The target is bacterial redox-active disulfide protein 2.

Target sequence: MMVKMEVFGGGCPKCKQVEKNSHEALAQLQMKGEIVAVKDQVTILQRGVTSTPALAINGAVKCMGRIPETPEIVTWLKELQ

Starting nanobody binder, numbered sequentially along the chain: QVQLQESGGGLVQAGGSLRLSCAGSGRSFSDYNMAWFRQAPGKEREFVSSISSDGSRIVYRDSVKGRFTIARDNAANAVYLQMNSLKPEDTAVYYCAAYRDDFMRLYWGQGTQVTVSS

All structures and binding outcomes here are computed predictions, not measurements.

What does changing binder tyrosine 99 to tryptophan and methionine 104 to leucine do to the strength of the complex?

Prediction: It strengthens it, and this mutant becomes the running best. Trp99 keeps the tyrosine's contact with target Leu45 and adds a hydrogen bond to target Gln41. Met104 makes a backbone hydrogen bond to target Ser51, whereas Leu104 settles against target Gln41, Ile44 and Leu45, a largely hydrophobic helical patch that plausibly suits leucine. Either substitution could supply the gain.

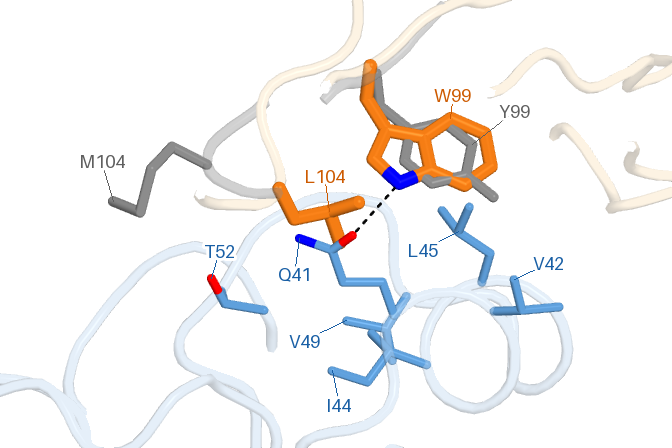
Tyrosine 99 to tryptophan and methionine 104 to leucine near target Gln41, Ile44 and Leu45, with the old binder overlaid on the new pose (old side chains gray, new orange, target blue). In every panel, a dashed line is a polar contact in that particular model; the text goes by what most predictions agree on, which may be fewer bonds.

True or false: changing binder arginine 57 to serine and leucine 104 to alanine strengthens binding.

Prediction: False; binding gets much weaker. Ser57 loses the arginine's salt bridge to target Asp40 and its packing against target Val42. Ala104 leaves the helical patch, and binder Phe103 moves onto it. Both new side chains are probably too short to reach their old partners.

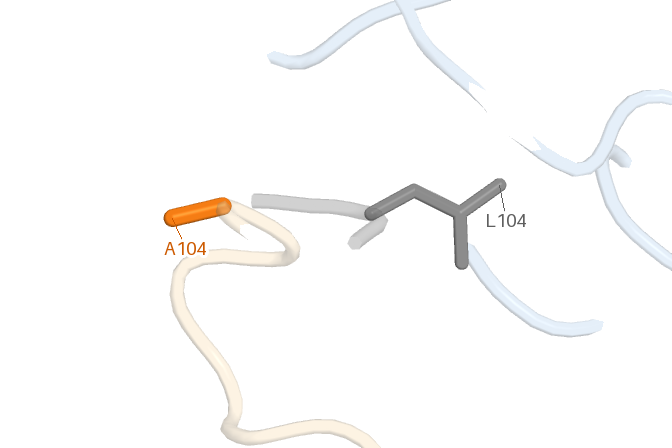
Leucine 104 to alanine, overlaid on the new pose, with no target residue near enough to draw.

In your opinion, does changing binder leucine 104 to phenylalanine and leucine 106 to proline push affinity up or down?

Prediction: Far down. In the running best, Leu104 covers the helical patch and Leu106 lies against target Leu45 and Thr50. The mutant cannot be placed reliably, so its contacts are unknown, but proline may distort the CDR3 loop and phenylalanine may crowd the patch.

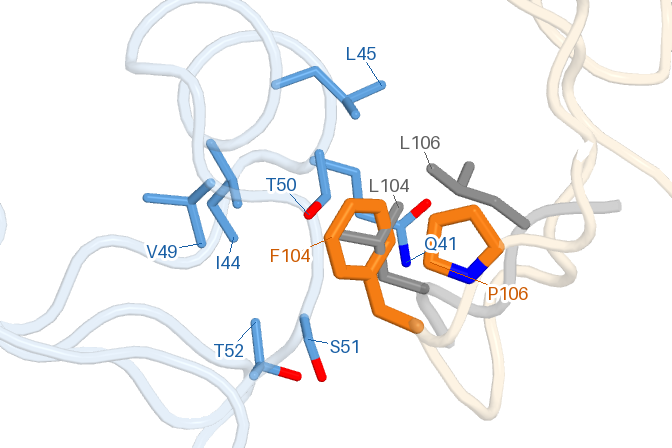
Leucine 104 to phenylalanine and leucine 106 to proline, with target Ile44, Leu45 and Thr50.

How does the complex respond to changing binder asparagine 33 to arginine and arginine 57 to isoleucine?

Prediction: It weakens. Position 33, in CDR1, only grazes target Gln41 with either side chain. Uncharged Ile57, in CDR2, gives up target Asp40 and Val42, the likelier cause, and a new contact between binder Leu104 and target Thr50 does not compensate.

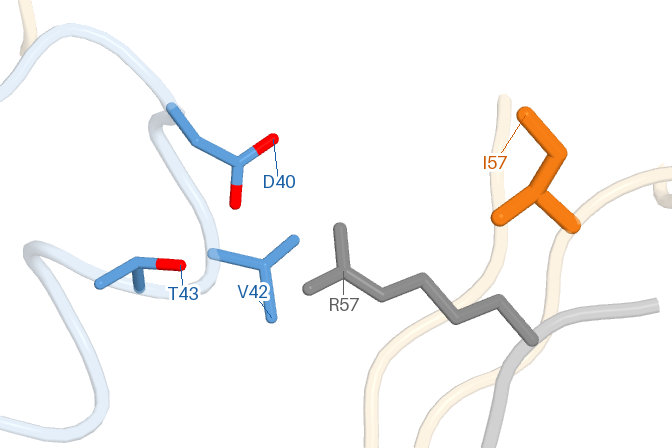
Arginine 57 to isoleucine, with target Asp40, Val42 and Thr43.

True or false: changing binder serine 50 to asparagine and arginine 57 to glutamate tightens binding.

Prediction: False; binding is far weaker, and no dependable arrangement emerges. Binder Ser50 has only a marginal contact with target Val42 to lose. Glu57, however, puts a negative charge where arginine pairs with target Asp40, so repulsion is a reasonable explanation.

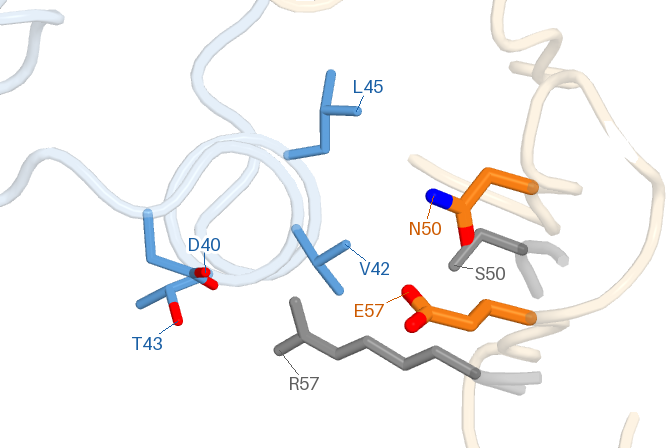
Serine 50 to asparagine and arginine 57 to glutamate, with target Asp40, Val42 and Leu45.

Would you expect affinity to rise or fall on changing binder aspartate 101 to glutamate and leucine 104 to tyrosine?

Prediction: It falls. Glu101 preserves the backbone hydrogen bond to target Gln41. Tyr104 cedes the helical patch to binder Phe103 and merely brushes target Cys12, which suggests that its large ring fits poorly in leucine's place.

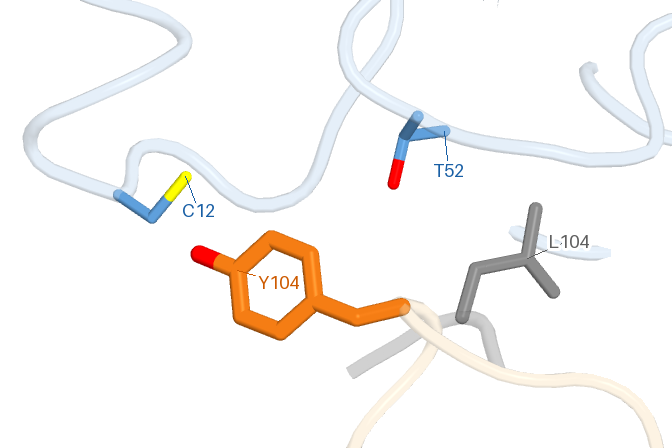
Leucine 104 to tyrosine, overlaid on the new pose, with target Cys12 and Thr52.

What does changing binder arginine 100 to glutamate and leucine 106 to histidine do to the complex?

Prediction: It weakens it greatly, leaving the binder's placement uncertain. Arg100 hardly meets target Gln41, while Leu106 rests on target Leu45 and Thr50. Polar histidine may suit that surface badly, although the charge reversal at 100 could also matter.

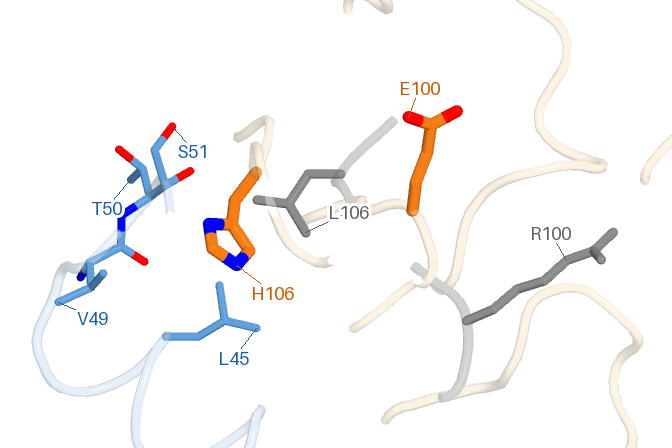
Arginine 100 to glutamate and leucine 106 to histidine, with target Leu45 and Thr50.

True or false: changing binder arginine 57 to isoleucine and phenylalanine 103 to tyrosine improves binding.

Prediction: False; binding gets weaker. Either ring at 103 only skims target Gln41, while Ile57 again loses target Asp40 and Val42. The same decline alongside a different second substitution points to the missing arginine.

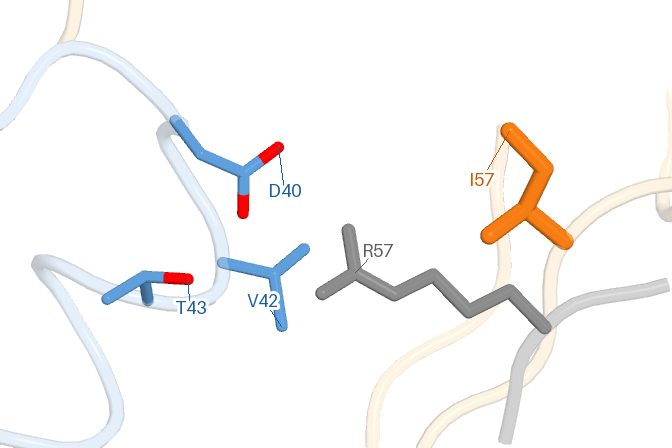
Arginine 57 to isoleucine, beside target Asp40, Val42 and Thr43.

Which way does affinity move on changing binder aspartate 101 to arginine, aspartate 102 to leucine and leucine 106 to valine?

Prediction: Sharply down, with no trustworthy model of the complex. Before the change, Asp101 has its backbone hydrogen bond to target Gln41, which Asp102 only grazes. Removing both negative charges may disturb the loop, and valine may fall short of target Leu45 and Thr50, but these effects cannot be separated.

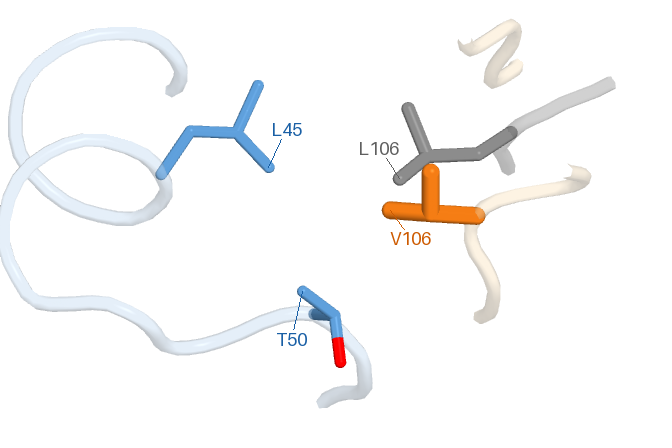
Leucine 106 to valine, with target Leu45 and Thr50.

What happens to the complex on changing binder aspartate 101 to asparagine and leucine 106 to isoleucine?

Prediction: It weakens. Asn101 retains the backbone hydrogen bond to target Gln41. Ile106 keeps target Thr50, but both it and binder Leu104 lose target Leu45 as binder Phe103 moves onto the helix. Branching closer to the backbone may be enough to upset the packing.

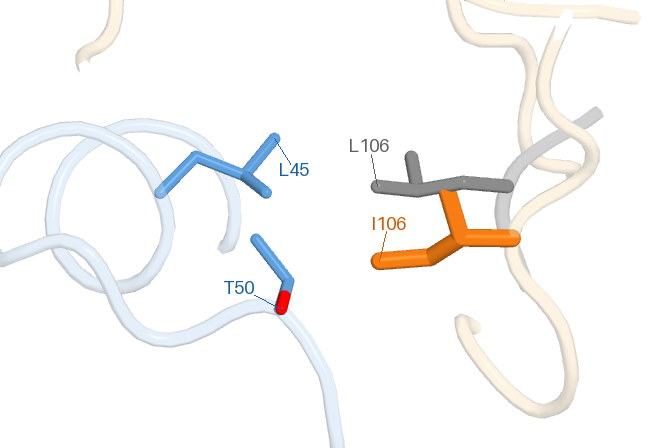
Leucine 106 to isoleucine, with target Leu45 and Thr50.

True or false: changing binder serine 53 to tryptophan and phenylalanine 103 to histidine strengthens binding.

Prediction: True, binding improves, and both substitutions join the running best. Position 53 has no lasting contact with the target before or after, and His103, like the phenylalanine, only brushes target Gln41. The contacts do not explain this gain.

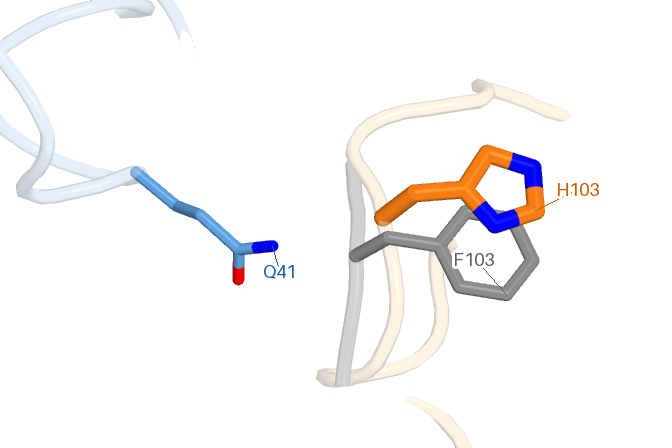
Phenylalanine 103 to histidine, with target Gln41.

Do you think changing binder arginine 100 to histidine and leucine 104 to alanine raises or lowers affinity?

Prediction: It lowers it greatly, and the mutant finds no convincing position on the target. Arg100 offers little direct contact, so the likelier cause is that alanine cannot fill leucine's space against target Gln41, Ile44 and Leu45.

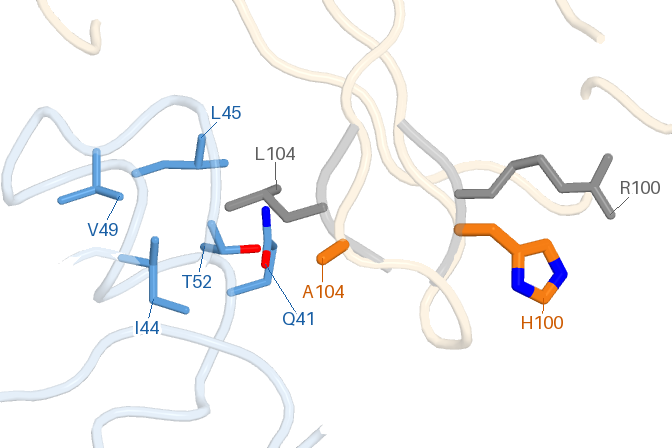
Arginine 100 to histidine and leucine 104 to alanine, with target Gln41, Ile44 and Leu45.

What does changing binder serine 50 to valine, aspartate 101 to glutamate and histidine 103 to isoleucine do to the complex?

Prediction: It weakens it. Binder Val50 meets target Val42 more fully than serine does, but binder Phe47 loses that same partner. The backbone hydrogen bond from 101 to target Gln41 also lapses, while position 103 stays peripheral. These losses may outweigh the new packing.

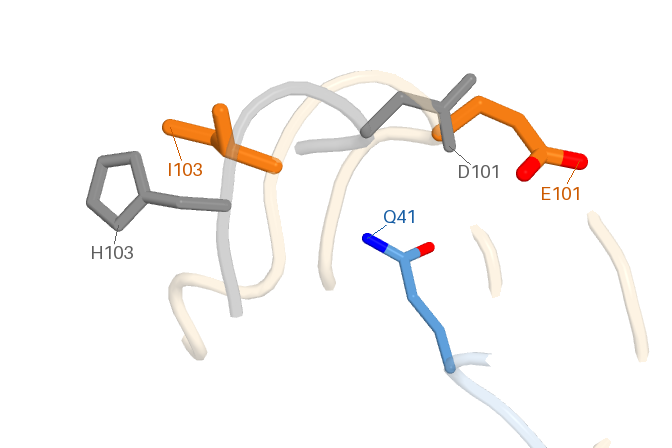
Aspartate 101 to glutamate and histidine 103 to isoleucine, with target Gln41.

True or false: changing binder serine 50 to histidine and aspartate 101 to serine tightens binding.

Prediction: False; binding is essentially unchanged, and the running best stays. Binder His50 gains packing against target Val42 while binder Phe37 loses target Thr50, possibly an even trade. Ser101 keeps the hydrogen bond to target Gln41, as is reasonable for a backbone interaction.

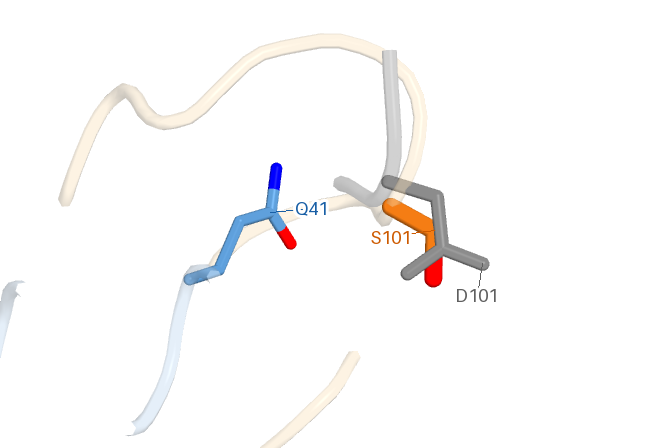
Aspartate 101 to serine, with target Gln41.

In your view, does changing binder histidine 103 to asparagine and leucine 106 to methionine push affinity up or down?

Prediction: Far down. Asn103, like the histidine, scarcely reaches target Gln41. Met106 holds on to target Leu45 but loses target Thr50, and binder Phe47 comes away from target Val42. Methionine is hydrophobic too, so the result suggests that leucine's particular shape matters here.

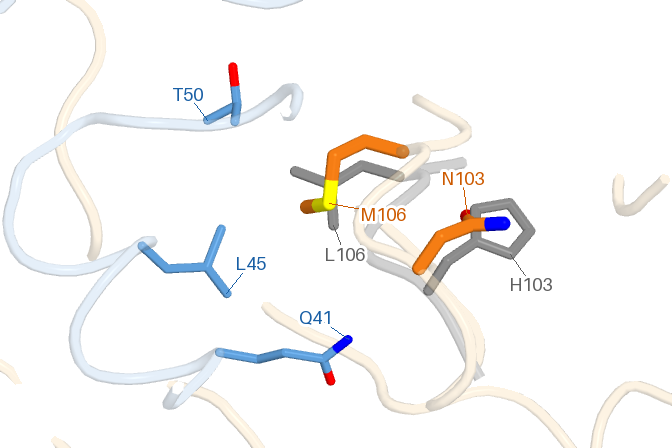
Histidine 103 to asparagine and leucine 106 to methionine, with target Gln41, Leu45 and Thr50.

What does changing binder serine 28 to threonine and aspartates 101 and 102 to glutamate do to the strength of the complex?

Prediction: Nothing notable, and the mutant is not carried forward. Positions 28 and 102 form no stable contact with the target in either version. Glu101 conserves both the charge and the backbone hydrogen bond to target Gln41.

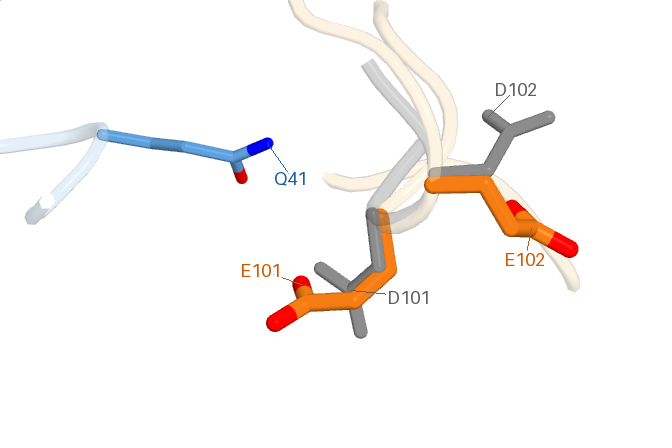
Aspartates 101 and 102 to glutamate, with target Gln41.

True or false: changing binder aspartates 101 and 102 to glutamate and arginine 105 to histidine strengthens binding.

Prediction: True, binding improves, and all three substitutions enter the running best. Glu101 keeps its bond to target Gln41, and Glu102 stays off the interface. Where Arg105 has no lasting contact, His105 hydrogen-bonds to target Ser51. Its neighbors also gain main-chain hydrogen bonds, Leu104 with target Thr52 and Leu106 with target Thr50. Since the previous mutant has the same glutamates and gains nothing, histidine is the likely cause, perhaps by aligning CDR3 with this target loop.

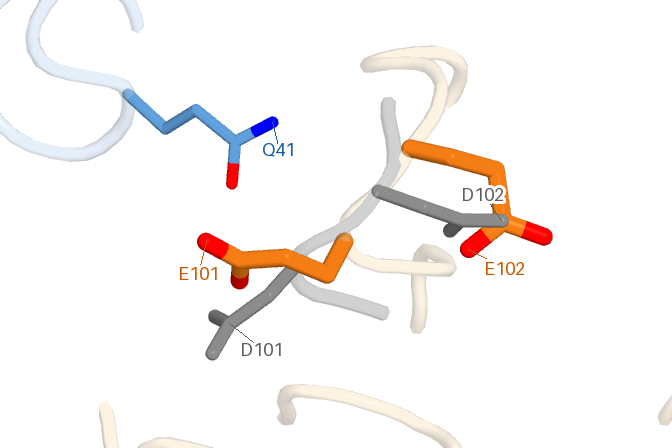
Aspartates 101 and 102 to glutamate, beside target Gln41.

Would you say that changing binder serine 50 to glycine, valine 59 to isoleucine and glutamate 101 to phenylalanine moves affinity up or down?

Prediction: Steeply down, with the mutant's position unresolved. In the running best, binder Val59 lies against target Val42, binder Ser50 grazes it, and Glu101 bonds to target Gln41. Glycine may loosen CDR2, or either bulkier residue may crowd the interface, but no single cause stands out.

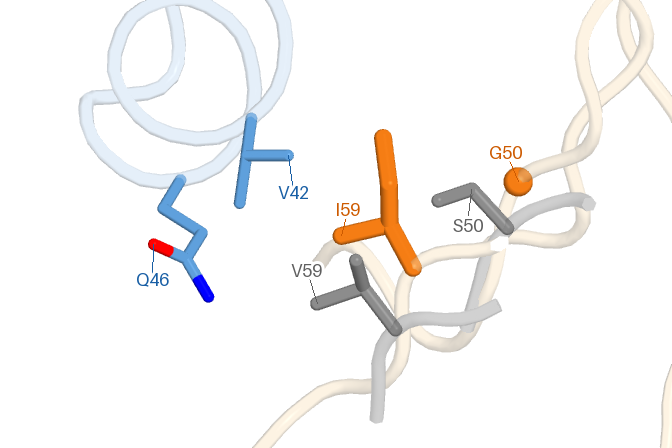
Valine 59 to isoleucine and serine 50 to glycine, with target Val42 and Gln46.

How does changing binder glutamate 101 to methionine and leucine 106 to phenylalanine affect the strength of the complex?

Prediction: It weakens it greatly, and no reliable arrangement is found. A rigid ring may not fit where Leu106 nestles against target Leu45 and pairs backbones with target Thr50. Whether Met101 keeps the bond to target Gln41 is unknown.

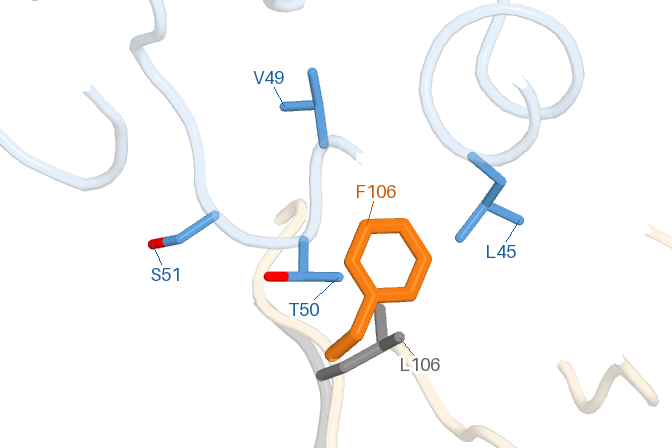
Leucine 106 to phenylalanine, with target Leu45, Val49, Thr50 and Ser51.

The best design overall carries Trp53, Trp99, Glu101, Glu102, His103, Leu104 and His105. It is predicted to bind far better than the starting binder, with moderate confidence in the modeled interface.

Final sequence: QVQLQESGGGLVQAGGSLRLSCAGSGRSFSDYNMAWFRQAPGKEREFVSSISWDGSRIVYRDSVKGRFTIARDNAANAVYLQMNSLKPEDTAVYYCAAWREEHLHLYWGQGTQVTVSS

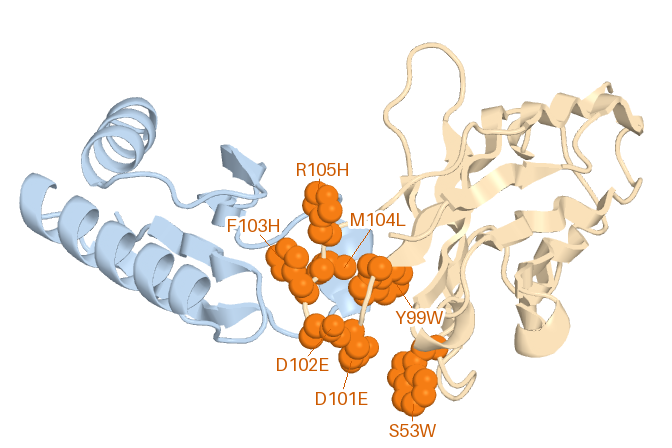
The whole final complex, with the target pale blue, the binder pale orange and the side chains that differ from the start as orange spheres.

The predictions favor a binder that covers the target's helix around Leu45 and hydrogen-bonds along its loop from Thr50 to Thr52. In the binder's CDR3, that means leucines at 104 and 106 for packing, histidine at 105 for target Ser51, and an aromatic side chain at 99, where tryptophan also bonds to target Gln41. In CDR2, Arg57 supplies the positive charge for target Asp40 and joins Val59 against target Val42, while framework Phe37, Phe47 and Trp108 complete the packing. Binder position 101 works through a backbone bond and tolerates aspartate, glutamate or serine. The predictions argue against a neutral or acidic residue at 57 and against shrinking, enlarging or reshaping either leucine, although each such change appears only alongside others.